Side-chain edits at an antibody interface with a Paenibacillus helix-turn-helix protein

The target was a Paenibacillus protein containing a Cro/C1-type helix-turn-helix DNA-binding domain, and the sequence used may cover only one domain of it. The site spanned several helical stretches and their adjoining loops, and the binder was an antibody Fv, made of heavy and light variable domains.

Target sequence: MLKIKIKLKEAMKSRGITQMQLKEMSGVRQAAISELCRNDRVEVNLHMLEKISDALNISDISELLQFEEDKKDSL

Starting design: VH: EVQLVQSGAEVKKPGESLKISCKGSGYTFDNNFVGWVRQMPGKGLEWMGMILPNTGFTRYSPSFQGQVTISADKSITTAYLQWSSLKASDTAMYYCARVIFYKESWTLDPWGQGTLVTVSS VL: DIVMTQTPLSSPVTLGQPASISCRSSQSLRFSEDNNRLSWLQQRPGQPPRLLIYKGSNRFSGVPDRFSGSGAGTDFTLKISRVEAEDVGVYYCMQTLRPPYTFGGGTKVEIK

Backbone model:
Amino acid sequence: MLKIKIKLKEAMKSRGITQMQLKEMSGVRQAAISELCRNDRVEVNLHMLEKISDALNISDISELLQFEEDKKDSL
Amino acid sequence: EVQLVQSGAEVKKPGESLKISCKGSGYTFDNNFVGWVRQMPGKGLEWMGMILPNTGFTRYSPSFQGQVTISADKSITTAYLQWSSLKASDTAMYYCARVIFYKESWTLDPWGQGTLVTVSS
Amino acid sequence: DIVMTQTPLSSPVTLGQPASISCRSSQSLRFSEDNNRLSWLQQRPGQPPRLLIYKGSNRFSGVPDRFSGSGAGTDFTLKISRVEAEDVGVYYCMQTLRPPYTFGGGTKVEIK
């Protein structure tokens, strides 16, 4: 089964940006950033993703949203 | 004061390699993109690409992908633009600029003083 | 790539008179309602470019109030209310909505 994963943690790591820095740049609450990094959400605010993508200089949404193989399905 | 200071003018022949530099000061160099912009003689401005020195994250304009190498050495707060084999058509002024997210918009400020590269037989 | 078109190519102006420079983009530069990703740059003779205006209409720090930007979406204008001798140079619009960042062809302002 293919699941959608938010790659925010990876995008932040490749840029060396902390959750606090992203909060200050994007205006998105740190708690929301933390939830997105953990993939704790089923629903996602498009405006929130747009602000985050802009602050990280992301112009291709596939940097943030990808299908990821579920390891259980591979067994 | 935020400053970008570029290396001096270069006179080269076709086929030679070249690496020019852009040294930043007065700000946190590692956390800010350094962009490169070409201005051919008597022409306008062309964005070549940029690098985030902290991680080496690099973005190129498609027109310059594979034509130049953008790099940085954060230990000496310096970004580089490099050619492996210069062409006469590379004759231009090359600017570096800090690319920043300022008040919810990407902007280029400040700019370096420019490096004139002349490639001729 | 977003194409940026500037007019006029050259703007000879009598000292103390206004100048107006137009920039048109091939796609909307609007990121959000009040956030257009359009900047104006000034390049004085023999100098590097300098940021004047960001987000279409916001003056950057240290820029005189005789410079003003207006417009939205695809059509933008830079105005100099009273041209001074130090305003001679080439003015560029630039979009930063999405890479590759692109520039207008430039408008040369000169004293006639």
């Amino acid at each position: 089964m293919l699941k959608i994963k938010i790659k925010l943690k990876e995008a932040m790591k490749s840029r060396g940006i902390t959750q606090m820095q992203l909060k200050e740049m994007s205006g998105v609450r740190q708690a929301a950033i933390s939830e997105l990094c953990r993939n704790d959400r089923v629903e996602v605010n498009l405006h929130m993703l747009e602000k985050i993508s802009d602050a990280l200089n992301i112009s291709d949404i596939s940097e943030l949203l990808q299908f990821e193989e579920d390891k259980k399905d591979s067994l | 004061e935020v400053q970008l200071v570029q290396s001096g003018a270069e006179v080269k022949k076709p086929g030679e390699s070249l690496k020019i530099s852009c040294k930043g000061s007065g700000y946190t160099f590692d956390n800010n993109f350094v962009g490169w912009v070409r201005q051919m003689p008597g022409k306008g401005l062309e964005w070549m690409g940029m690098i985030l020195p902290n991680t080496g994250f690099t973005r190129y304009s498609p027109s310059f992908q594979g034509q130049v190498t953008i790099s940085a050495d954060k230990s000496i707060t310096t970004a580089y633009l490099q050619w492996s084999s210069l062409k006469a058509s590379d004759t231009a002024m090359y600017y570096c600029a800090r690319v920043i997210f300022y008040k919810e918009s990407w902007t280029l400020d400040p700019w370096g003083q420019g490096t004139l590269v002349t490639v001729s037989s | 790539d977003i194409v940026m078109t500037q007019t006029p190519l050259s703007s000879p102006v009598t000292l103390g008179q206004p100048a107006s420079i137009s920039c048109r983009s091939s796609q909307s530069l609007r990121f959000s309602e009040d956030n257009n990703r359009l900047s104006w740059l000034q390049q004085r003779p023999g100098q590097p470019p300098r940021l004047l205006i960001y987000k279409g209409s916001n003056r950057f720090s240290g820029v005189p109030d005789r410079f003003s930007g207006s417009g939205a979406g695809t059509d933008f204008t830079l105005k100099i209310s009273r041209v001074e001798a130090e305003d001679v140079g080439v003015y560029y619009c630039m979009q930063t909505l999405r890479p590759p960042y692109t520039f207008g062809g430039g408008t040369k302002v000169e004293i006639k």

Every structure and outcome here reflects how a prediction model saw the interface, and none was measured in a laboratory. Residues are numbered sequentially along each chain, without an antibody numbering scheme.

In the starting model, heavy CDR2 lay against target Ser14 and Arg15 and reached Asn57 and Glu63. Heavy CDR3 and light CDR1 met around target Asp54, near Met25, Glu50 and Ala55, while light CDR3 approached target Asn57. Each mutant was built on and compared with the parent, meaning the best design up to that point.

The first mutant carried light F31I, replacing a CDR1 phenylalanine that rested against target Glu50 and Asp54. It was predicted to bind worse. The model could not place the mutant with confidence, so there were no new contacts to read. A flat ring may have covered this helix surface better than a branched side chain could.

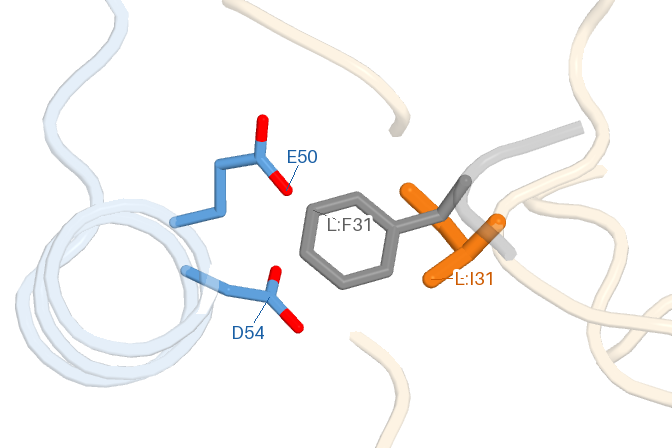
Light F31I beside target Glu50 and Asp54, with the old side chain in gray, the new one in orange and target residues in blue. The close-ups each come from a single predicted structure, whose polar contacts are dashed; the text follows the consensus of the predictions, so the two can differ.

Light P99T changed a CDR3 proline that only grazed target Asn57 and Ser59. The modelled interface improved, and this mutant became the parent. The backbone of light Thr99 formed a hydrogen bond to target Ser59. Proline lacks an amide hydrogen and restricts the shape of a loop, so removing it probably made the main chain available for this bond.

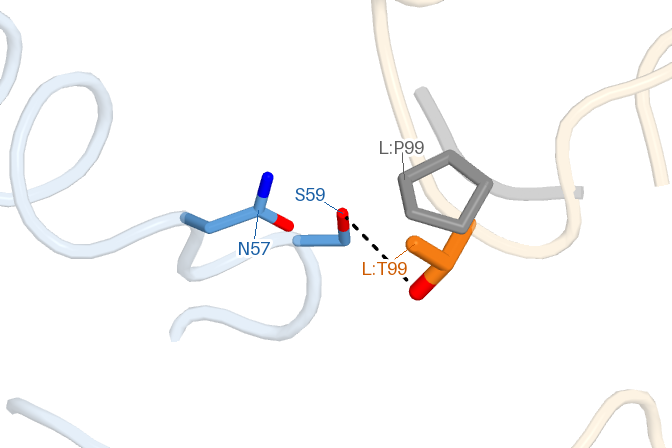
Light P99T with target Asn57 and Ser59.

In heavy CDR3, F101R replaced a ring that lay on target Met25 and Asp54. The edit was expected to enhance affinity and was carried forward. Heavy Arg101 covered target Met25, Asp54 and Ala55, hydrogen-bonded to the Met25 backbone and formed a salt bridge with Asp54. Elsewhere, heavy Phe57 gained contact with target Ser14. Arginine likely suited the spot because its long stem preserved the packing while its charged tip engaged polar groups that phenylalanine could not bond to.

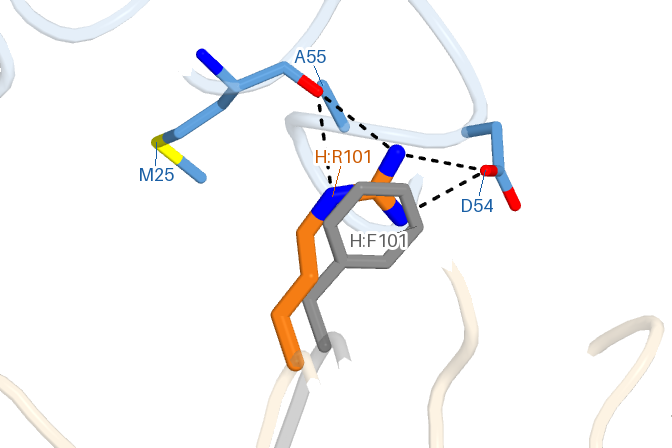
Heavy F101R with target Met25, Asp54 and Ala55.

Light R37I exchanged a CDR1 arginine, also salt-bridged to target Asp54, for isoleucine. Predicted binding was far worse, and the parent was kept. No reliable pose emerged. A short hydrocarbon side chain cannot pair with a carboxylate, so loss of the salt bridge was a plausible cause.

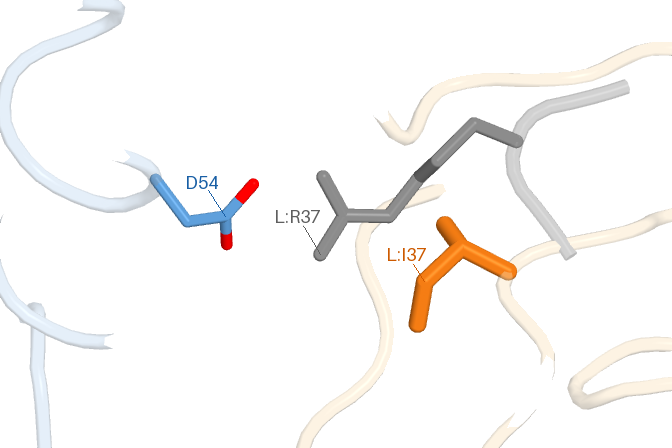
Light R37I with target Asp54.

Heavy W106S put serine in place of a CDR3 tryptophan that hydrogen-bonded to the backbone of target Asp54 and leaned on Asn57. The modelled interface deteriorated sharply. The position of the mutant on the target was uncertain, but serine was presumably too small to supply either the reach of the indole nitrogen or the broad surface of the ring.

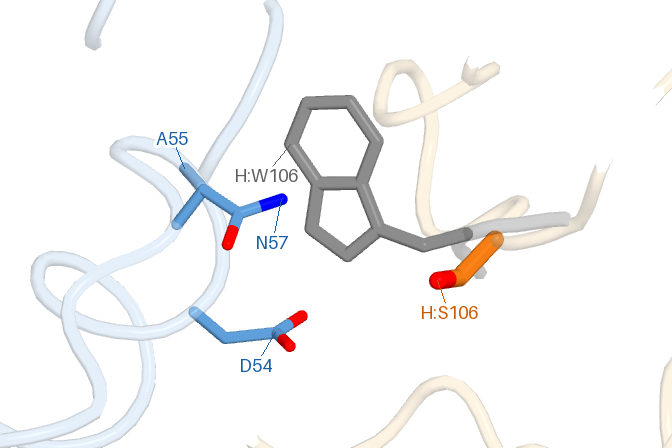
Heavy W106S, laid onto the parent's pose, with target Asp54, Ala55 and Asn57.

Heavy R59Y altered a CDR2 arginine with mixed surroundings. It formed a salt bridge with target Glu63 and a hydrogen bond to the Asn57 backbone, yet sat near the positive charge of target Arg15. The mutant was predicted to bind worse. Heavy Tyr59 made no consistent contact with the target, suggesting that the arginine's bonds had been worth more than any relief from repulsion.

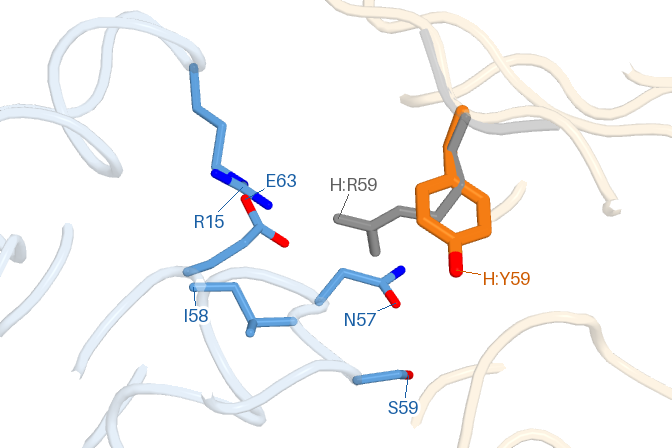
Heavy R59Y with target Arg15, Asn57, Ile58, Ser59 and Glu63.

In the same loop, heavy T55Y replaced a threonine that touched target Ser14 and Arg15 and hydrogen-bonded to the Ser14 backbone. Expected affinity was about the same, and the edit was not kept. The tyrosine lay against target Ser14 and Gly16 without that bond, and heavy Phe33 gained contact with target Asn57. Meanwhile, heavy Phe57 drew away from target Ser14, light Phe31 from target Glu50, and light Arg98 from target Ser59. The gains and losses appeared to cancel.

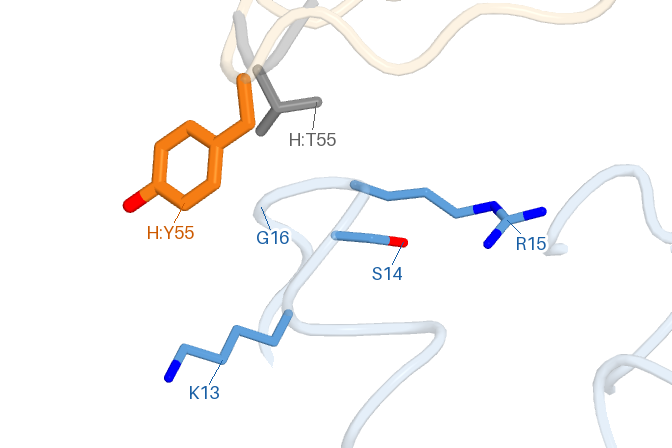
Heavy T55Y with target Lys13, Ser14, Arg15 and Gly16.

Light R37L placed leucine where the arginine paired with target Asp54. This edit was expected to reduce affinity greatly. As with isoleucine, the model settled on no trustworthy arrangement. The similar result from differently shaped hydrocarbons pointed to the missing charge more than to branching.

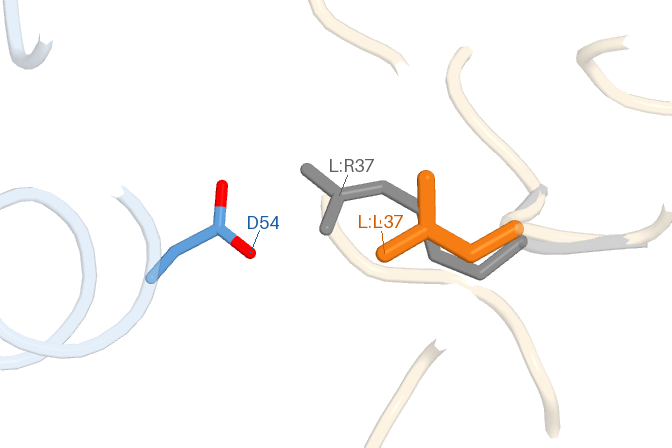
Light R37L, laid onto the parent's pose, with target Asp54.

Heavy R101E reversed the charge of the residue that bridged to target Asp54, bonded to the Met25 backbone and touched Ala55. The mutant was predicted to bind far worse. The antibody adopted a different pose, in which heavy Glu101 hydrogen-bonded to target Thr18 and rested on Met20. Repulsion from target Asp54 probably disfavored the original arrangement, and the new contacts did not appear to compensate.

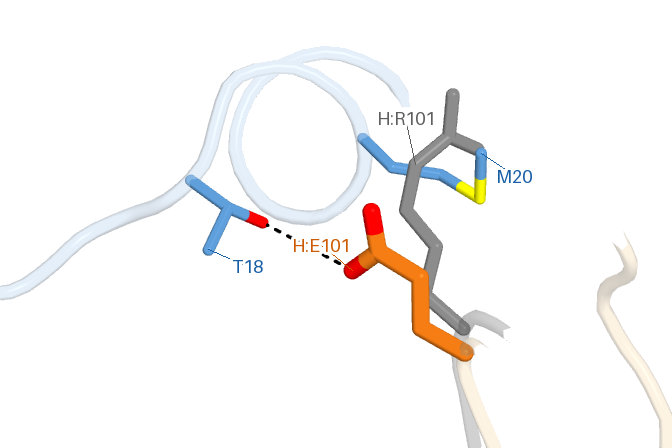
Heavy R101E with target Thr18 and Met20, the parent laid onto the mutant's pose.

The next mutant combined heavy L52I+F57D+R101Y. In the parent, heavy Leu52 touched target Arg15, heavy Phe57 covered target Ser14 and Arg15, and heavy Arg101 engaged target Met25, Asp54 and Ala55. The modelled interface deteriorated greatly. Heavy Ile52 still met target Arg15, and heavy Tyr101 kept the arginine's packing partners while hydrogen-bonding to target Asp54. Heavy Asp57, however, sat near the like charge of target Glu63. Heavy Thr55 lost its bond to target Ser14 and its contact with Arg15, and light Arg98 left target Ser59. Trading a ring for an acid near another acid was a likely cause, though no edit was tested alone.

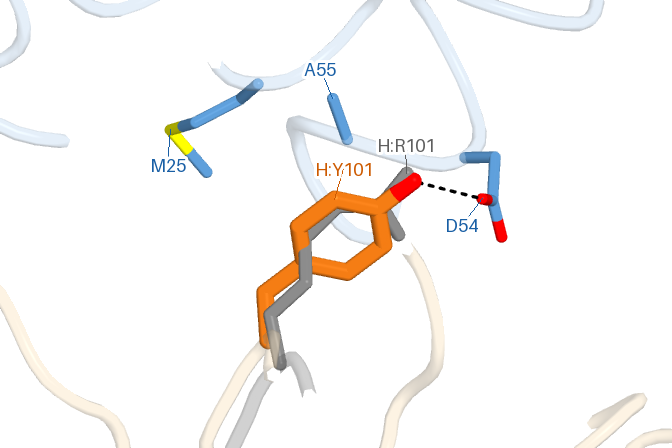
Heavy R101Y from this combination, with target Met25, Asp54 and Ala55.

Heavy L52E+T55V came together with light R37K. The leucine had touched target Arg15, the threonine had held target Ser14 and Arg15, and the arginine had paired with target Asp54. The set was expected to reduce affinity. Heavy Glu52 only brushed target Arg15 despite their opposite charges, and heavy Val55 lay on target Arg15 and Gly16 with no hydroxyl to bond to Ser14. Light Lys37 preserved the salt bridge, while light Thr99 lost its backbone bond to target Ser59. The altered heavy CDR2 contacts may have been responsible, but the effects could not be separated.

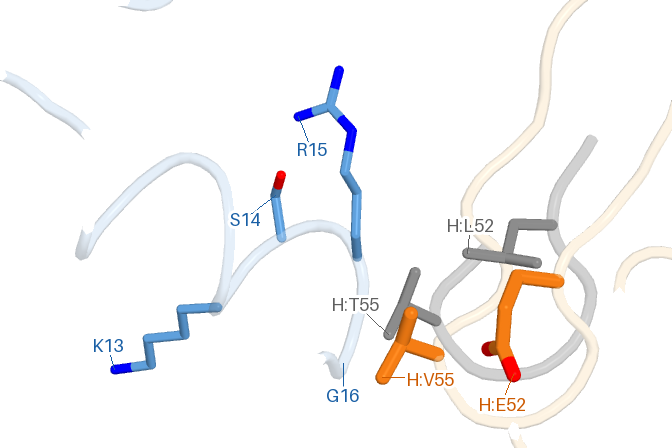
Heavy L52E+T55V with target Lys13, Ser14, Arg15 and Gly16.

Heavy R101Y with light F31W+R37K changed the residues around target Asp54. Both arginines had formed salt bridges to it, the heavy one also touching target Met25 and Ala55, and the phenylalanine had spanned target Glu50 and Asp54. Predicted binding was essentially unchanged, so the parent stayed. Heavy Tyr101 hydrogen-bonded to target Asp54, light Lys37 kept the salt bridge and light Trp31 covered the same residues as the old ring. The backbone bond from light Thr99 to target Ser59 was lost. As a group, the replacements seemed to do much the same work as the originals.

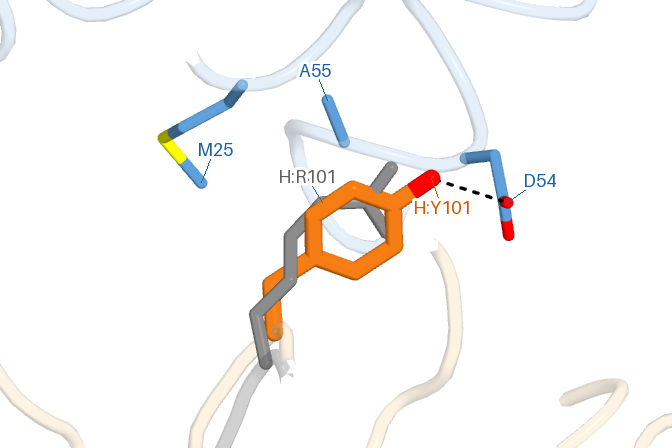
Heavy R101Y in this mutant, with target Met25, Asp54 and Ala55.

Another combination joined heavy F33Y+R101Y to light R37K. Heavy Phe33, in CDR1, had only skimmed target Asn57, while the arginines had paired with target Asp54 as before. This mutant was predicted to bind better and became the parent, with all three edits retained. Heavy Tyr101 lay across target Met25, Asp54 and Ala55 and hydrogen-bonded to Asp54, and light Lys37 maintained its salt bridge. Heavy Tyr33 made only glancing contact with target Arg15 and Leu56. Comparison with the previous mutant suggested a benefit from adding heavy Tyr33, keeping light Phe31, or both, but the contacts did not clearly explain the gain.

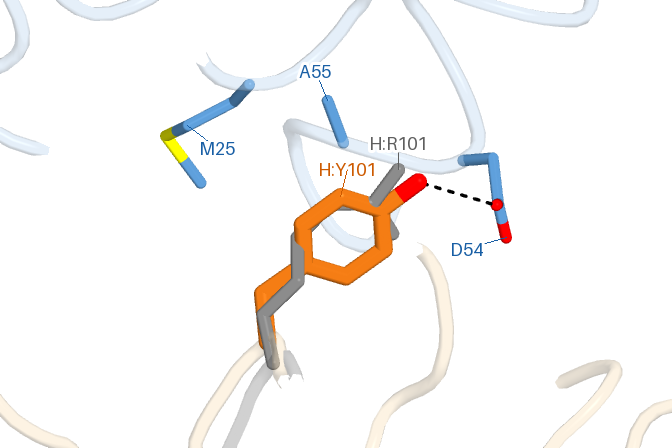
Heavy R101Y beside target Met25, Asp54 and Ala55.

Heavy Y101V then replaced the tyrosine that covered target Met25, Asp54 and Ala55 and bonded to Asp54. A large reduction in affinity was expected. Valine scarcely reached target Met25 and Ala55, and light Thr99 lost its backbone bond to target Ser59. New contacts arose between heavy Met50 and target Asn57 and between heavy Asn54 and the backbone of target Gly16. They apparently could not make up for a side chain too short to span the patch.

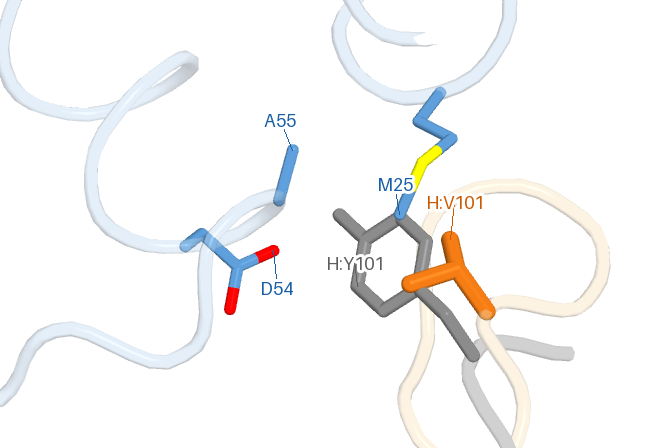
Heavy Y101V with target Met25, Asp54 and Ala55.

Light F31N put a small polar residue in place of the ring lying on target Glu50 and Asp54. The modelled interface deteriorated. Light Asn31 hardly met target Asp54, and light Thr99 lost a hydrogen bond to target Ser59, although light Ser32 and Glu33 gained bonds to target Glu50 and His47, respectively. Together with the isoleucine result and the tolerated combination containing tryptophan, this suggested a preference for an aromatic ring.

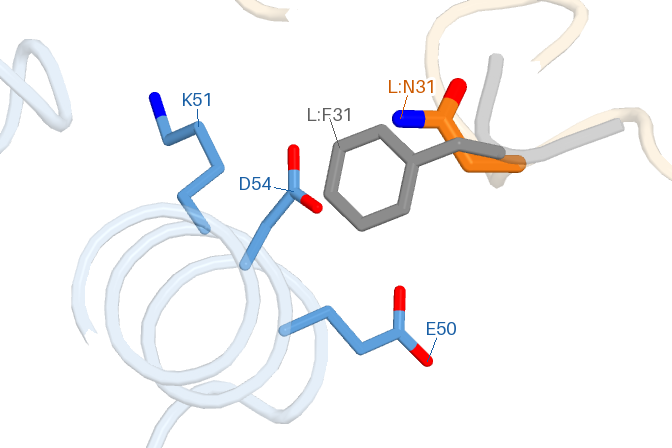
Light F31N with target Glu50, Lys51 and Asp54.

Light T99R changed a threonine that, in this parent, bonded to target Ser59 through both backbone and side chain. Predicted affinity held roughly steady, and threonine was retained. Light Arg99 kept the backbone bond, rested on target Ser59, hydrogen-bonded to Asn57 and formed a salt bridge with Glu63. Heavy Met50 gained contact with target Asn57, but heavy Arg59 lost its bond to that residue's backbone. The new arginine may have been competing for partners that heavy Arg59 already served.

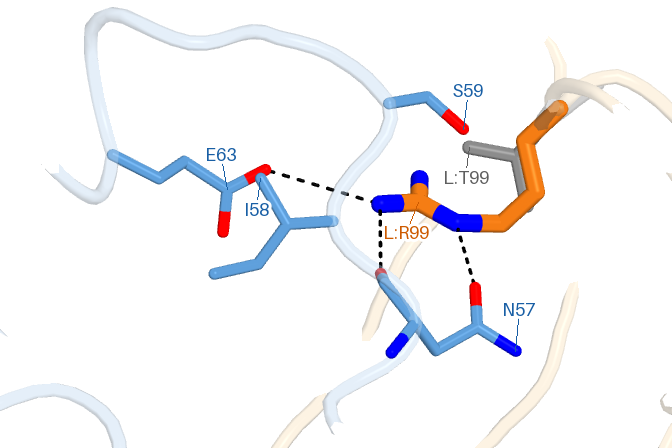
Light T99R with target Asn57, Ile58, Ser59 and Glu63.

Heavy I100G+K103S+E104P altered CDR3, where Ile100 and Lys103 had no lasting target contact and Glu104 lightly touched target Met25 and Asp54. The mutant was predicted to bind far worse. None of the new residues held the target consistently. Heavy Tyr101 traded its bond to target Asp54 for one to the Met25 backbone, heavy Arg59 lost its bond to the target Asn57 backbone, and light Thr99 lost its backbone bond to target Ser59. Heavy Tyr102 and light Phe31 picked up contacts with target Met25 and Ser53, respectively. Glycine loosens a backbone and proline constrains it, so the edits together may have reshaped the loop and shifted its neighbors.

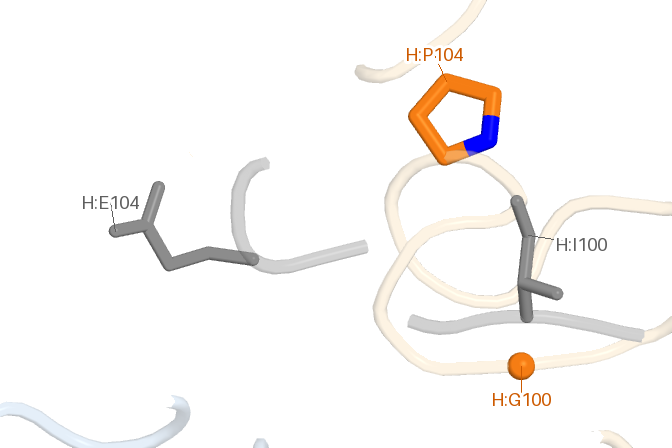
Heavy I100G+E104P, with the parent laid onto the mutant's pose and no target residue near enough to draw.

The best design overall was the mutant made by heavy F33Y+R101Y with light R37K. Relative to the start, it carried heavy F33Y+F101Y and light R37K+P99T. It was predicted to bind far better than the starting design, with moderate confidence in the modelled interface.

Final design: VH: EVQLVQSGAEVKKPGESLKISCKGSGYTFDNNYVGWVRQMPGKGLEWMGMILPNTGFTRYSPSFQGQVTISADKSITTAYLQWSSLKASDTAMYYCARVIYYKESWTLDPWGQGTLVTVSS VL: DIVMTQTPLSSPVTLGQPASISCRSSQSLRFSEDNNKLSWLQQRPGQPPRLLIYKGSNRFSGVPDRFSGSGAGTDFTLKISRVEAEDVGVYYCMQTLRTPYTFGGGTKVEIK

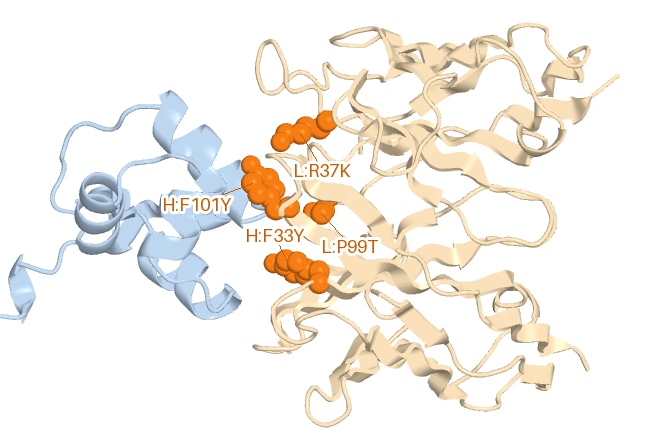
The whole final complex, with the target in pale blue, the binder in pale orange and side chains that differ from the start as orange spheres.

The predictions favored a binder that surrounded target Asp54. That meant a positive charge at light position 37, either arginine or lysine, an aromatic ring at light position 31, and heavy Trp106 reaching the target backbone. Heavy position 101 was best served by a large side chain, such as arginine or tyrosine, that could cover target Met25 and Ala55 while donating a hydrogen bond to Asp54.

Along the rest of the site, the predictions favored heavy Arg59 against target Asn57 and Glu63, and a residue at light position 99 whose backbone could bond to target Ser59, as with threonine or arginine. Light Arg98 and Tyr101 also met that target loop but were never varied. Heavy Leu52, Thr55 and Phe57 supplied uncharged packing around target Arg15, with tyrosine tolerated in place of the threonine.

The models disfavored hydrocarbons in place of the charge at light position 37, small replacements for the contacting rings, and an acid facing target Asp54. Combinations that put acids into heavy CDR2, or glycine and proline into heavy CDR3, also fared poorly in prediction, even where the edited residues had made little contact with the target.